An acidic surface with a few hydrophobic side chains posed the problem at this site: a binder had to cover the greasy spots while accommodating the carboxylates and loop backbone around them. The target was a DUF6894 domain-containing protein from an unclassified Mesorhizobium.

Target sequence: MPRYFFHVDNGEFIPDETGADLPDLQAARREAVRAAGEMIDEAQESFWDHLSLWNMHVTDSDHRLLFTLTFGAKIPSGDARYIPDQAATSASGSLDG

Starting minibinder, 81 residues: DLFERVIRIAREYGIRVSIPEAMLMALIIREARERGMSPEEVVERHRERIERAGISEEEFRRKLERLLRLLERVERRLRRQ

This is the structural model for those sequences.
Amino acid sequence: MPRYFFHVDNGEFIPDETGADLPDLQAARREAVRAAGEMIDEAQESFWDHLSLWNMHVTDSDHRLLFTLTFGAKIPSGDARYIPDQAATSASGSLDG
Amino acid sequence: DLFERVIRIAREYGIRVSIPEAMLMALIIREARERGMSPEEVVERHRERIERAGISEEEFRRKLERLLRLLERVERRLRRQ
Repeated sequence: MPRYFFHVDNGEFIPDETGADLPDLQAARREAVRAAGEMIDEAQESFWDHLSLWNMHVTDSDHRLLFTLTFGAKIPSGDARYIPDQAATSASGSLDG
Repeated sequence: DLFERVIRIAREYGIRVSIPEAMLMALIIREARERGMSPEEVVERHRERIERAGISEEEFRRKLERLLRLLERVERRLRRQ
């Protein structure tokens, strides 16, 4: 069974020195997403200190980088607005029209 | 936070846990404390999650039991009123 390593870099590098045995890459992807979500939820207050630096790098036993999960936030400058779908006037034959 | 404490204790005392495993341990401990349940009872509720993570349930329980004893000792030394 392949072994996968789930390294976290959230402003502090937390290497996964042990790893977990999982049947395939799909299982590794599911585990990474679940663990990342749990970690981000648990660290809510400190997450905002490192807005765009939360990464999980998943490798195999040969240190090959298989994928990276990235989670971050962007704080807009100035008076930015987000008005979902109410101003979609450029779409011909759209919901508005 | 509890995850960071779990990782620090595991590394200090040579308990081999992956990052996902350490996170799951932290969640189980928190749930046990919030619900007034034993960690053993909470582990039963998460059997599928443990298996999906590729962790031997028997090994997970042994590591968790050891980690809990160490965590309780650390928290006792740092006791707050």

All structures and outcomes were computed by comparing predicted interfaces, and none was measured. Each design was made from the best so far, called the template.

Initially, binder Phe3, Ile19 and Met23 gathered around target Met39, while binder Pro20 lay against target Phe6, Glu31 and Ala35. Below, target residues are labelled as such, and all others belong to the binder.

After Arg16→Asn/Ser18→Asn/Met23→His/Arg49→His, the binder was predicted to bind more loosely, and the template stood. Asn18 added a hydrogen bond to the backbone of target Gly19, and His23 kept methionine's neighbours. However, His49 in helix 3 gave up salt bridges to target Glu31 and Glu38, a plausible cost on an acidic surface, though that swap was not isolated.

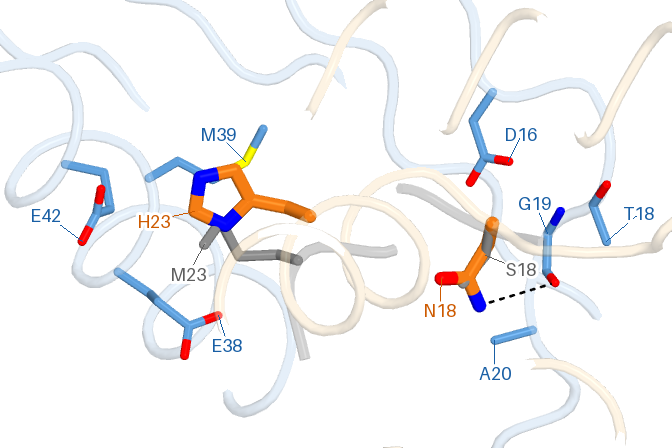
Met23→His/Ser18→Asn near target Gly19, Glu38, Met39 and Glu42, with old side chains gray, new ones orange and target residues blue. Throughout, dashed lines are the polar contacts of just the one model drawn; the discussion ignores those that don't recur across predictions.

Following Arg16→Leu, the modelled binder held the target more tightly, and this design became the template. Both side chains only grazed target Thr18 from the binder's loop, so the contacts did not explain the gain.

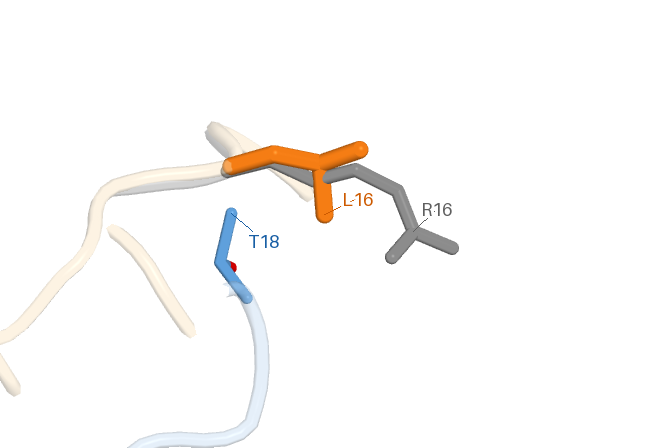
Arg16→Leu beside target Thr18.

As a result of Ile19→Thr/Glu21→Gln/Glu34→Arg, predicted affinity increased, and all three helix 2 swaps were kept. Thr19 retained isoleucine's contacts with target Phe6, Asp16 and Met39 and added a hydrogen bond to the backbone of target Phe6. A similarly branched side chain bearing a hydroxyl may have suited this partly polar spot. Gln21 brushed target Ala20 and Arg34 made no lasting contact, but neither could be excluded as a contributor.

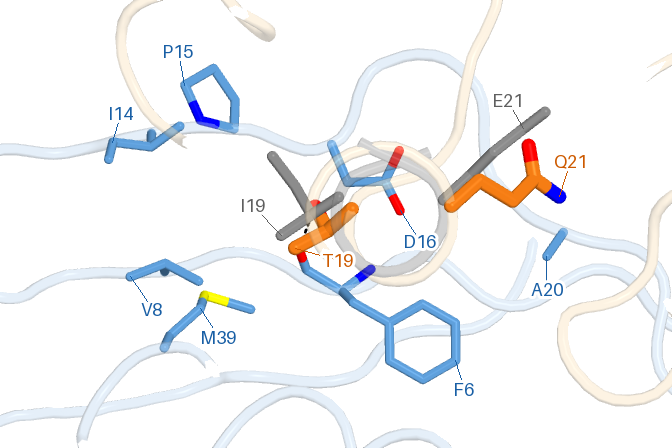
Ile19→Thr/Glu21→Gln near target Phe6, Asp16, Ala20 and Met39.

When Leu16→Ser/Ser18→Tyr/Arg30→His was introduced, computed binding weakened sharply, and the design was dropped. No reliable bound arrangement emerged. Ser18 had sat against target Gly19 and Ala20, where tyrosine may have been too bulky, while the other two positions had made only glancing contact.

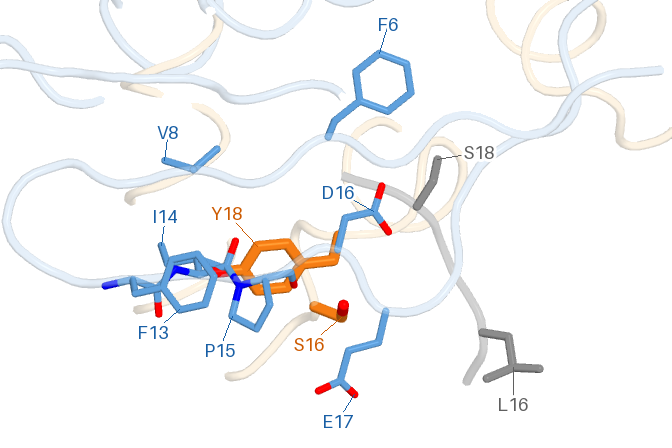
Ser18→Tyr/Leu16→Ser overlaid on the template's pose, near target Phe6, Pro15, Asp16 and Glu17.

As for Leu2→Phe/Phe3→His/Arg52→Ile, the binder was predicted to bind far more loosely, and the swaps were discarded. In helix 1, Phe3 had rested on target Met39, whereas His3 hydrogen-bonded to target Glu42. Thr19 also lost its packing against target Phe6 and Met39, while positions 2 and 52 stayed marginal. The more polar ring may have unsettled the hydrophobic cluster.

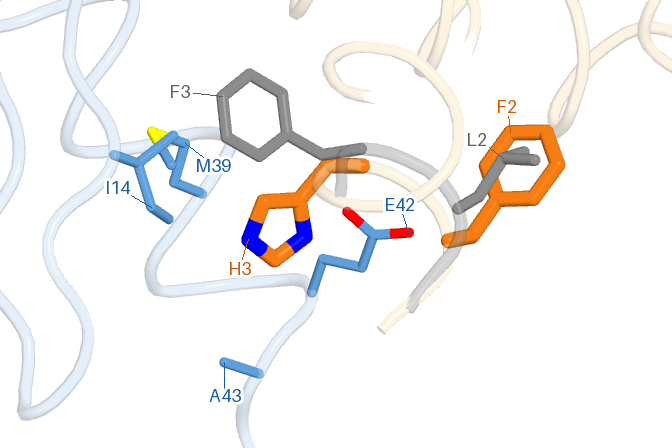
Phe3→His/Leu2→Phe near target Ile14, Met39 and Glu42.

When the binder took on Glu4→Pro, its predicted engagement was preserved, and the template stayed. The swap removed a negative charge near target Glu12 but surrendered packing against target Ile14, leaving a faint touch on target Glu42. These effects may have cancelled.

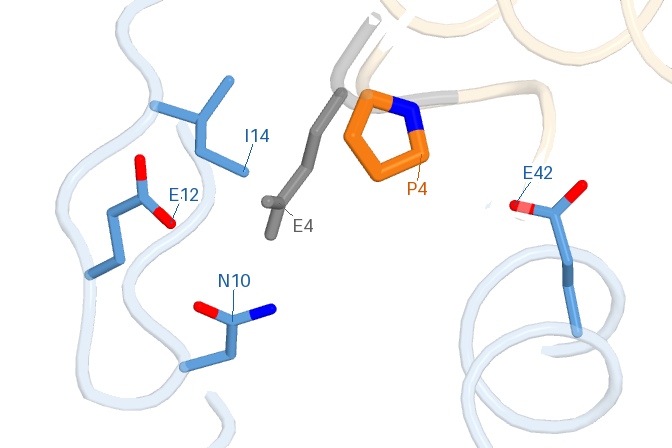
Glu4→Pro near target Glu12, Ile14 and Glu42.

After Asp1→Ser/Met23→Ser/Leu27→Val/Leu78→Met, the binder was expected to bind tighter, and it became the template. Ser1 settled against target Glu42, where aspartate had placed a like charge. Ser23 traded methionine's broad packing for contact with target Ala35 and a hydrogen bond to target Glu38, which Val27 still touched. Met78 lay outside the interface.

Hydrogen bonds also appeared from Ser18 to target Asp16 and from the Pro20 backbone to target Arg34, although Pro20 stopped packing against target Ala35, as did Arg49 against target Arg34. Less repulsion and better polar pairing plausibly helped, but the credit belonged to the group.

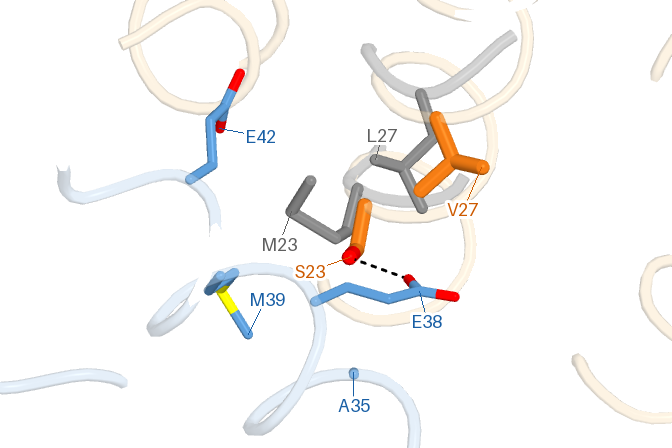
Met23→Ser/Leu27→Val near target Ala35, Glu38, Met39 and Glu42.

Following Leu2→Ile, the binder was predicted to bind about as tightly as the template, which was retained. Position 2 kept its hydrogen bond to target Glu42 through the backbone, which either side chain could presumably support. New packing by Ile7 on target Ile14 and Pro20 on target Glu31 brought no evident benefit.

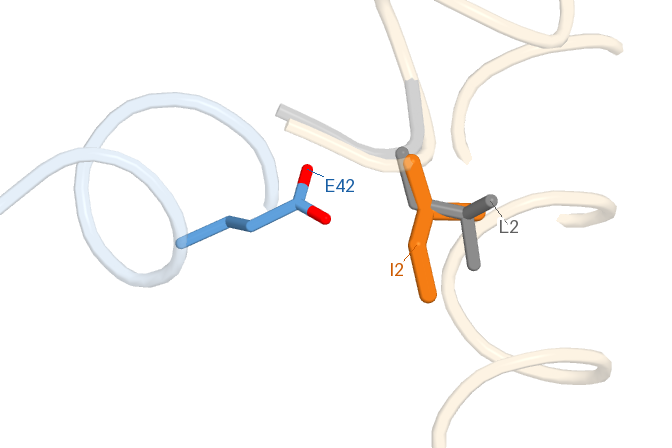
Leu2→Ile beside target Glu42.

As a result of Ser1→Asn/Thr19→Leu/Pro20→Glu/Ala26→Leu, computed affinity fell steeply, and the design was set aside. The binder could not be placed with confidence. Leucine lacked the hydroxyl of Thr19, and glutamate put a charge where Pro20 had covered target Phe6, so either could have disrupted the start of helix 2.

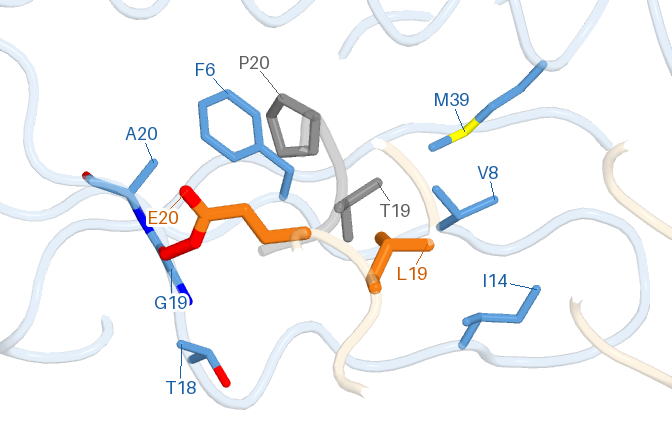
Thr19→Leu/Pro20→Glu near target Phe6, Val8, Ile14 and Met39.

With Leu2→Tyr/Glu4→Ile/Val17→Tyr/Thr19→Lys introduced, predicted binding weakened greatly, and nothing was carried forward. The complex was too uncertain to show new contacts. A long, charged lysine may have fitted poorly between target Phe6 and Met39, or Tyr17 may have disturbed the backbone hydrogen bond to target Thr18.

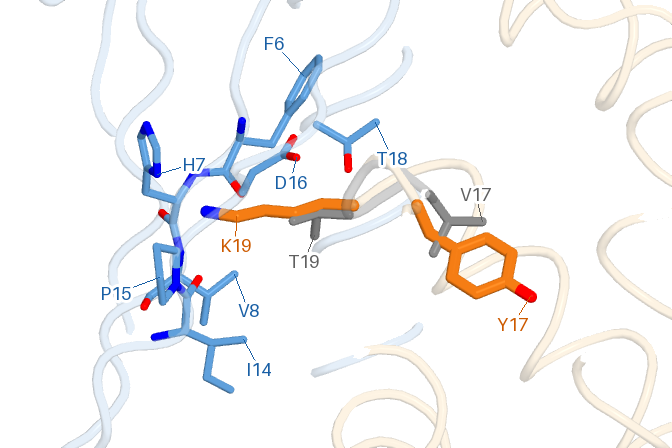
Thr19→Lys/Val17→Tyr overlaid on the template's pose, near target Phe6, Asp16 and Thr18.

In the case of Phe3→Leu/Arg11→Glu/Leu24→Phe, the modelled binder bound much more loosely, leaving the template unchanged. None of the new residues held a stable contact. Phe3 had covered target Ile14 and Met39, and Arg11 had leaned on target Pro15. The links from Ser1 and Leu2 to target Glu42, and from Ser18 to target Asp16, vanished too. Losing the ring at position 3 and adding negative charge were both plausible causes.

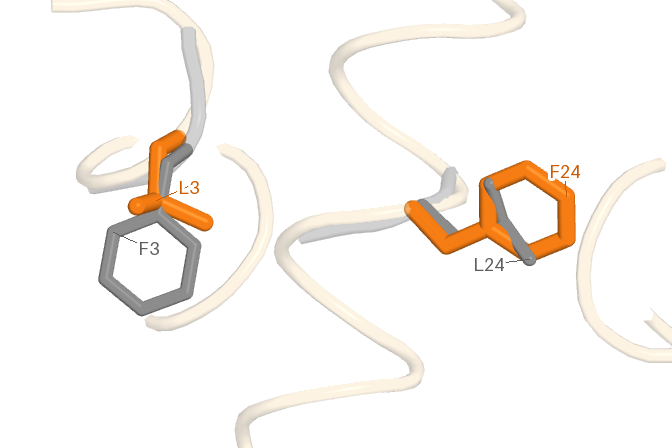
Phe3→Leu/Leu24→Phe with the template overlaid on the new pose and no target residue within drawing range.

When the binder took on Leu16→Ala, its computed engagement was maintained, and Leu16 stayed. Alanine skimmed target Thr18 just as leucine had, suggesting that the earlier gain owed more to removing arginine than to leucine's bulk.

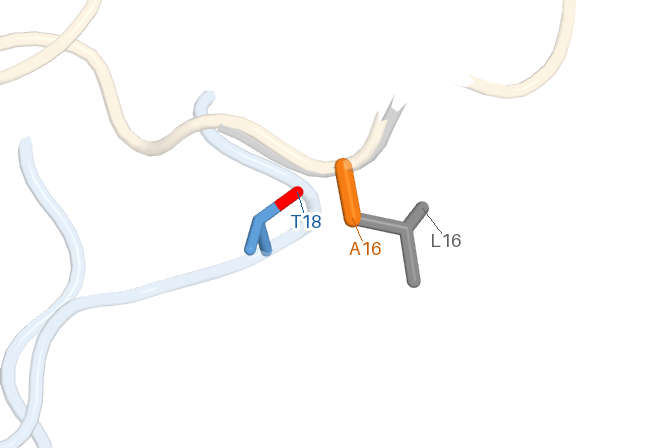
Leu16→Ala beside target Thr18.

After Leu2→Val/Phe3→Tyr/Ser18→Pro/Leu24→Tyr, the binder was expected to bind far more loosely, and the design was dropped. Its placement was unreliable, leaving the cause open. Proline would have constrained the loop and removed serine's means of donating a hydrogen bond to target Asp16, while Tyr3 added a hydroxyl to a ring that had faced hydrophobic side chains.

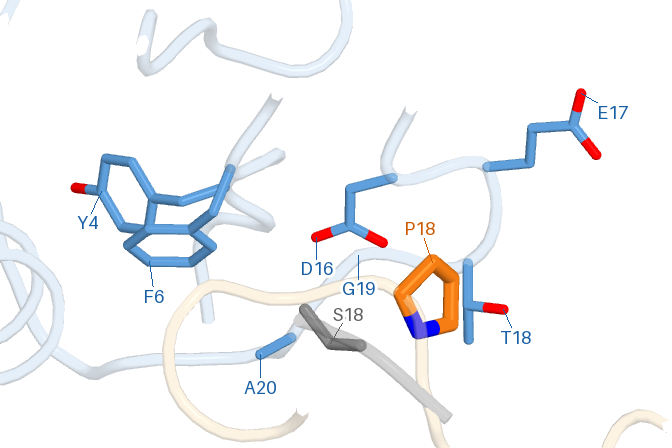
Ser18→Pro overlaid on the template's pose, near target Asp16, Thr18, Gly19 and Ala20.

Following Thr19→Ile/Ser23→Met/Val27→Ser/Glu48→Arg, the binder was predicted to hold on about as tightly as the template, and did not replace it. Ile19 kept the packing but lost the hydrogen bond to target Phe6. Met23 reached target Met39 again, Ser27 took over the hydrogen bond to target Glu38, and Arg48 stayed clear. Elsewhere, Leu2 and Ser18 lost hydrogen bonds, while Ser1 gained one to target Glu42 and Pro20 returned to target Ala35. The exchanges apparently balanced.

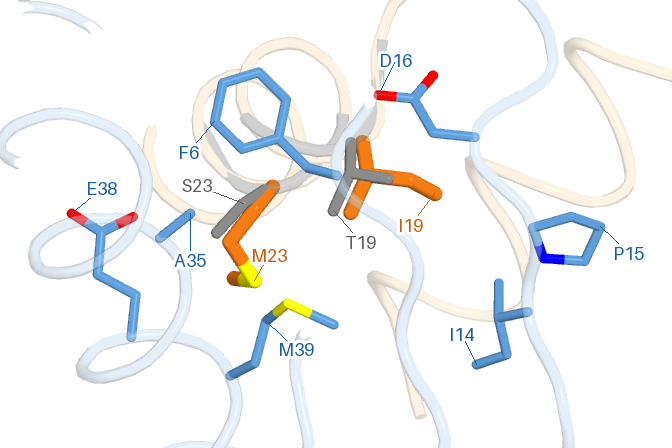
Thr19→Ile/Ser23→Met near target Phe6, Asp16, Glu38 and Met39.

As a result of Glu4→Val/Thr19→Asn/Gln21→Asn, predicted affinity decreased heavily, and the template remained. There was no dependable complex to inspect. Since positions 4 and 21 had been peripheral, the likeliest explanation was that asparagine, though polar, lacked the beta-branched shape shared by threonine and isoleucine.

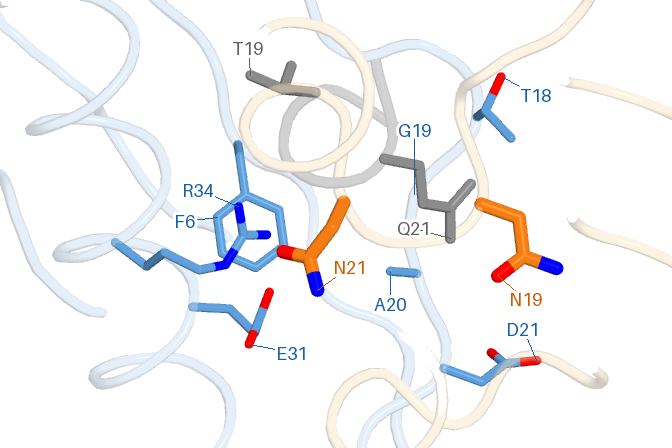
Thr19→Asn/Gln21→Asn near target Phe6, Thr18, Ala20 and Arg34.

Once Ser1→Gly/Val17→Thr/Ser23→Arg was introduced, modelled binding became far weaker, and the swaps were discarded. Arg23 formed a salt bridge with target Glu42, and Thr17 kept the backbone bond to target Thr18. But Gly1 lost contact, Thr19 left target Met39, and Pro20 lost its bond to target Arg34. Arginine may have shifted helix 2 in reaching its partner, although size alone seemed insufficient, as methionine had fitted here.

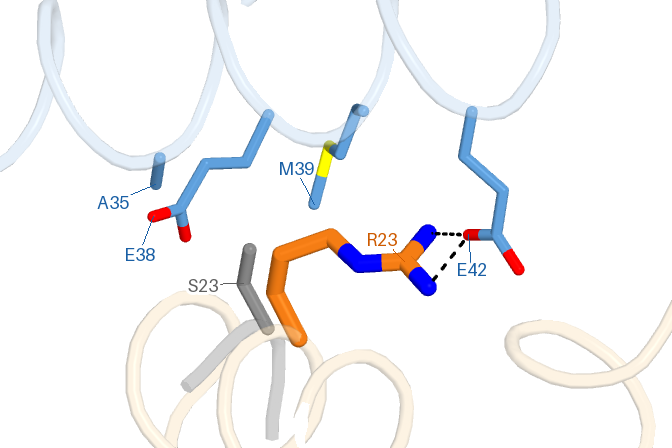
Ser23→Arg near target Ala35, Glu38, Met39 and Glu42.

When the binder took on Glu4→Gln/Arg30→Val/Arg52→Pro/Ala53→Gly, its expected engagement was preserved, and the template was kept. Gln4 replaced repulsion from target Glu12 with a hydrogen bond and touched target Ile14, while Val30 forfeited a salt bridge to target Glu42, perhaps an even trade. Positions 52 and 53 remained at the fringe.

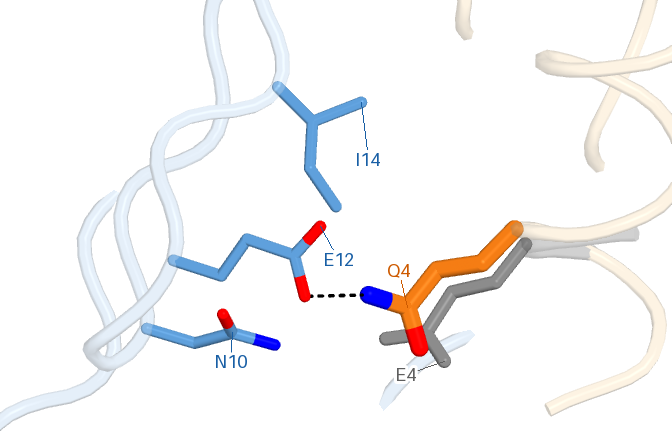
Glu4→Gln near target Asn10, Glu12 and Ile14.

The best design overall carried Asp1→Ser/Arg16→Leu/Ile19→Thr/Glu21→Gln/Met23→Ser/Leu27→Val/Glu34→Arg/Leu78→Met. It was predicted to bind far better than the start, with a confidently modelled interface.

Final sequence: SLFERVIRIAREYGILVSTPQASLMAVIIREARRRGMSPEEVVERHRERIERAGISEEEFRRKLERLLRLLERVERRMRRQ

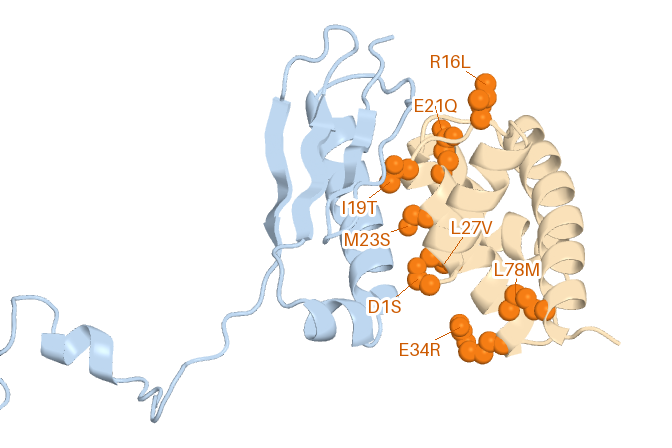
The whole final complex, with the target pale blue, the binder pale orange and side chains that differ from the start as orange spheres.

The predictions favored an interface centred on binder positions 17 to 20: a backbone hydrogen bond from 17 to target Thr18, a small serine at 18, beta-branched threonine or isoleucine at 19, and proline at 20 against target Phe6. They also favored phenylalanine at 3 over target Ile14 and Met39, a serine at 23 or 27 for target Glu38, neutral serine at 1 beside target Glu42, and leucine or alanine rather than arginine at 16. Position 2 tolerated isoleucine, and position 4 proline or glutamine.

They disfavored designs that replaced Phe3, Val17, Ser18 or Pro20, put leucine, lysine or asparagine at 19, or placed arginine at 23. Each of those swaps came with others, so their individual costs remained inferences.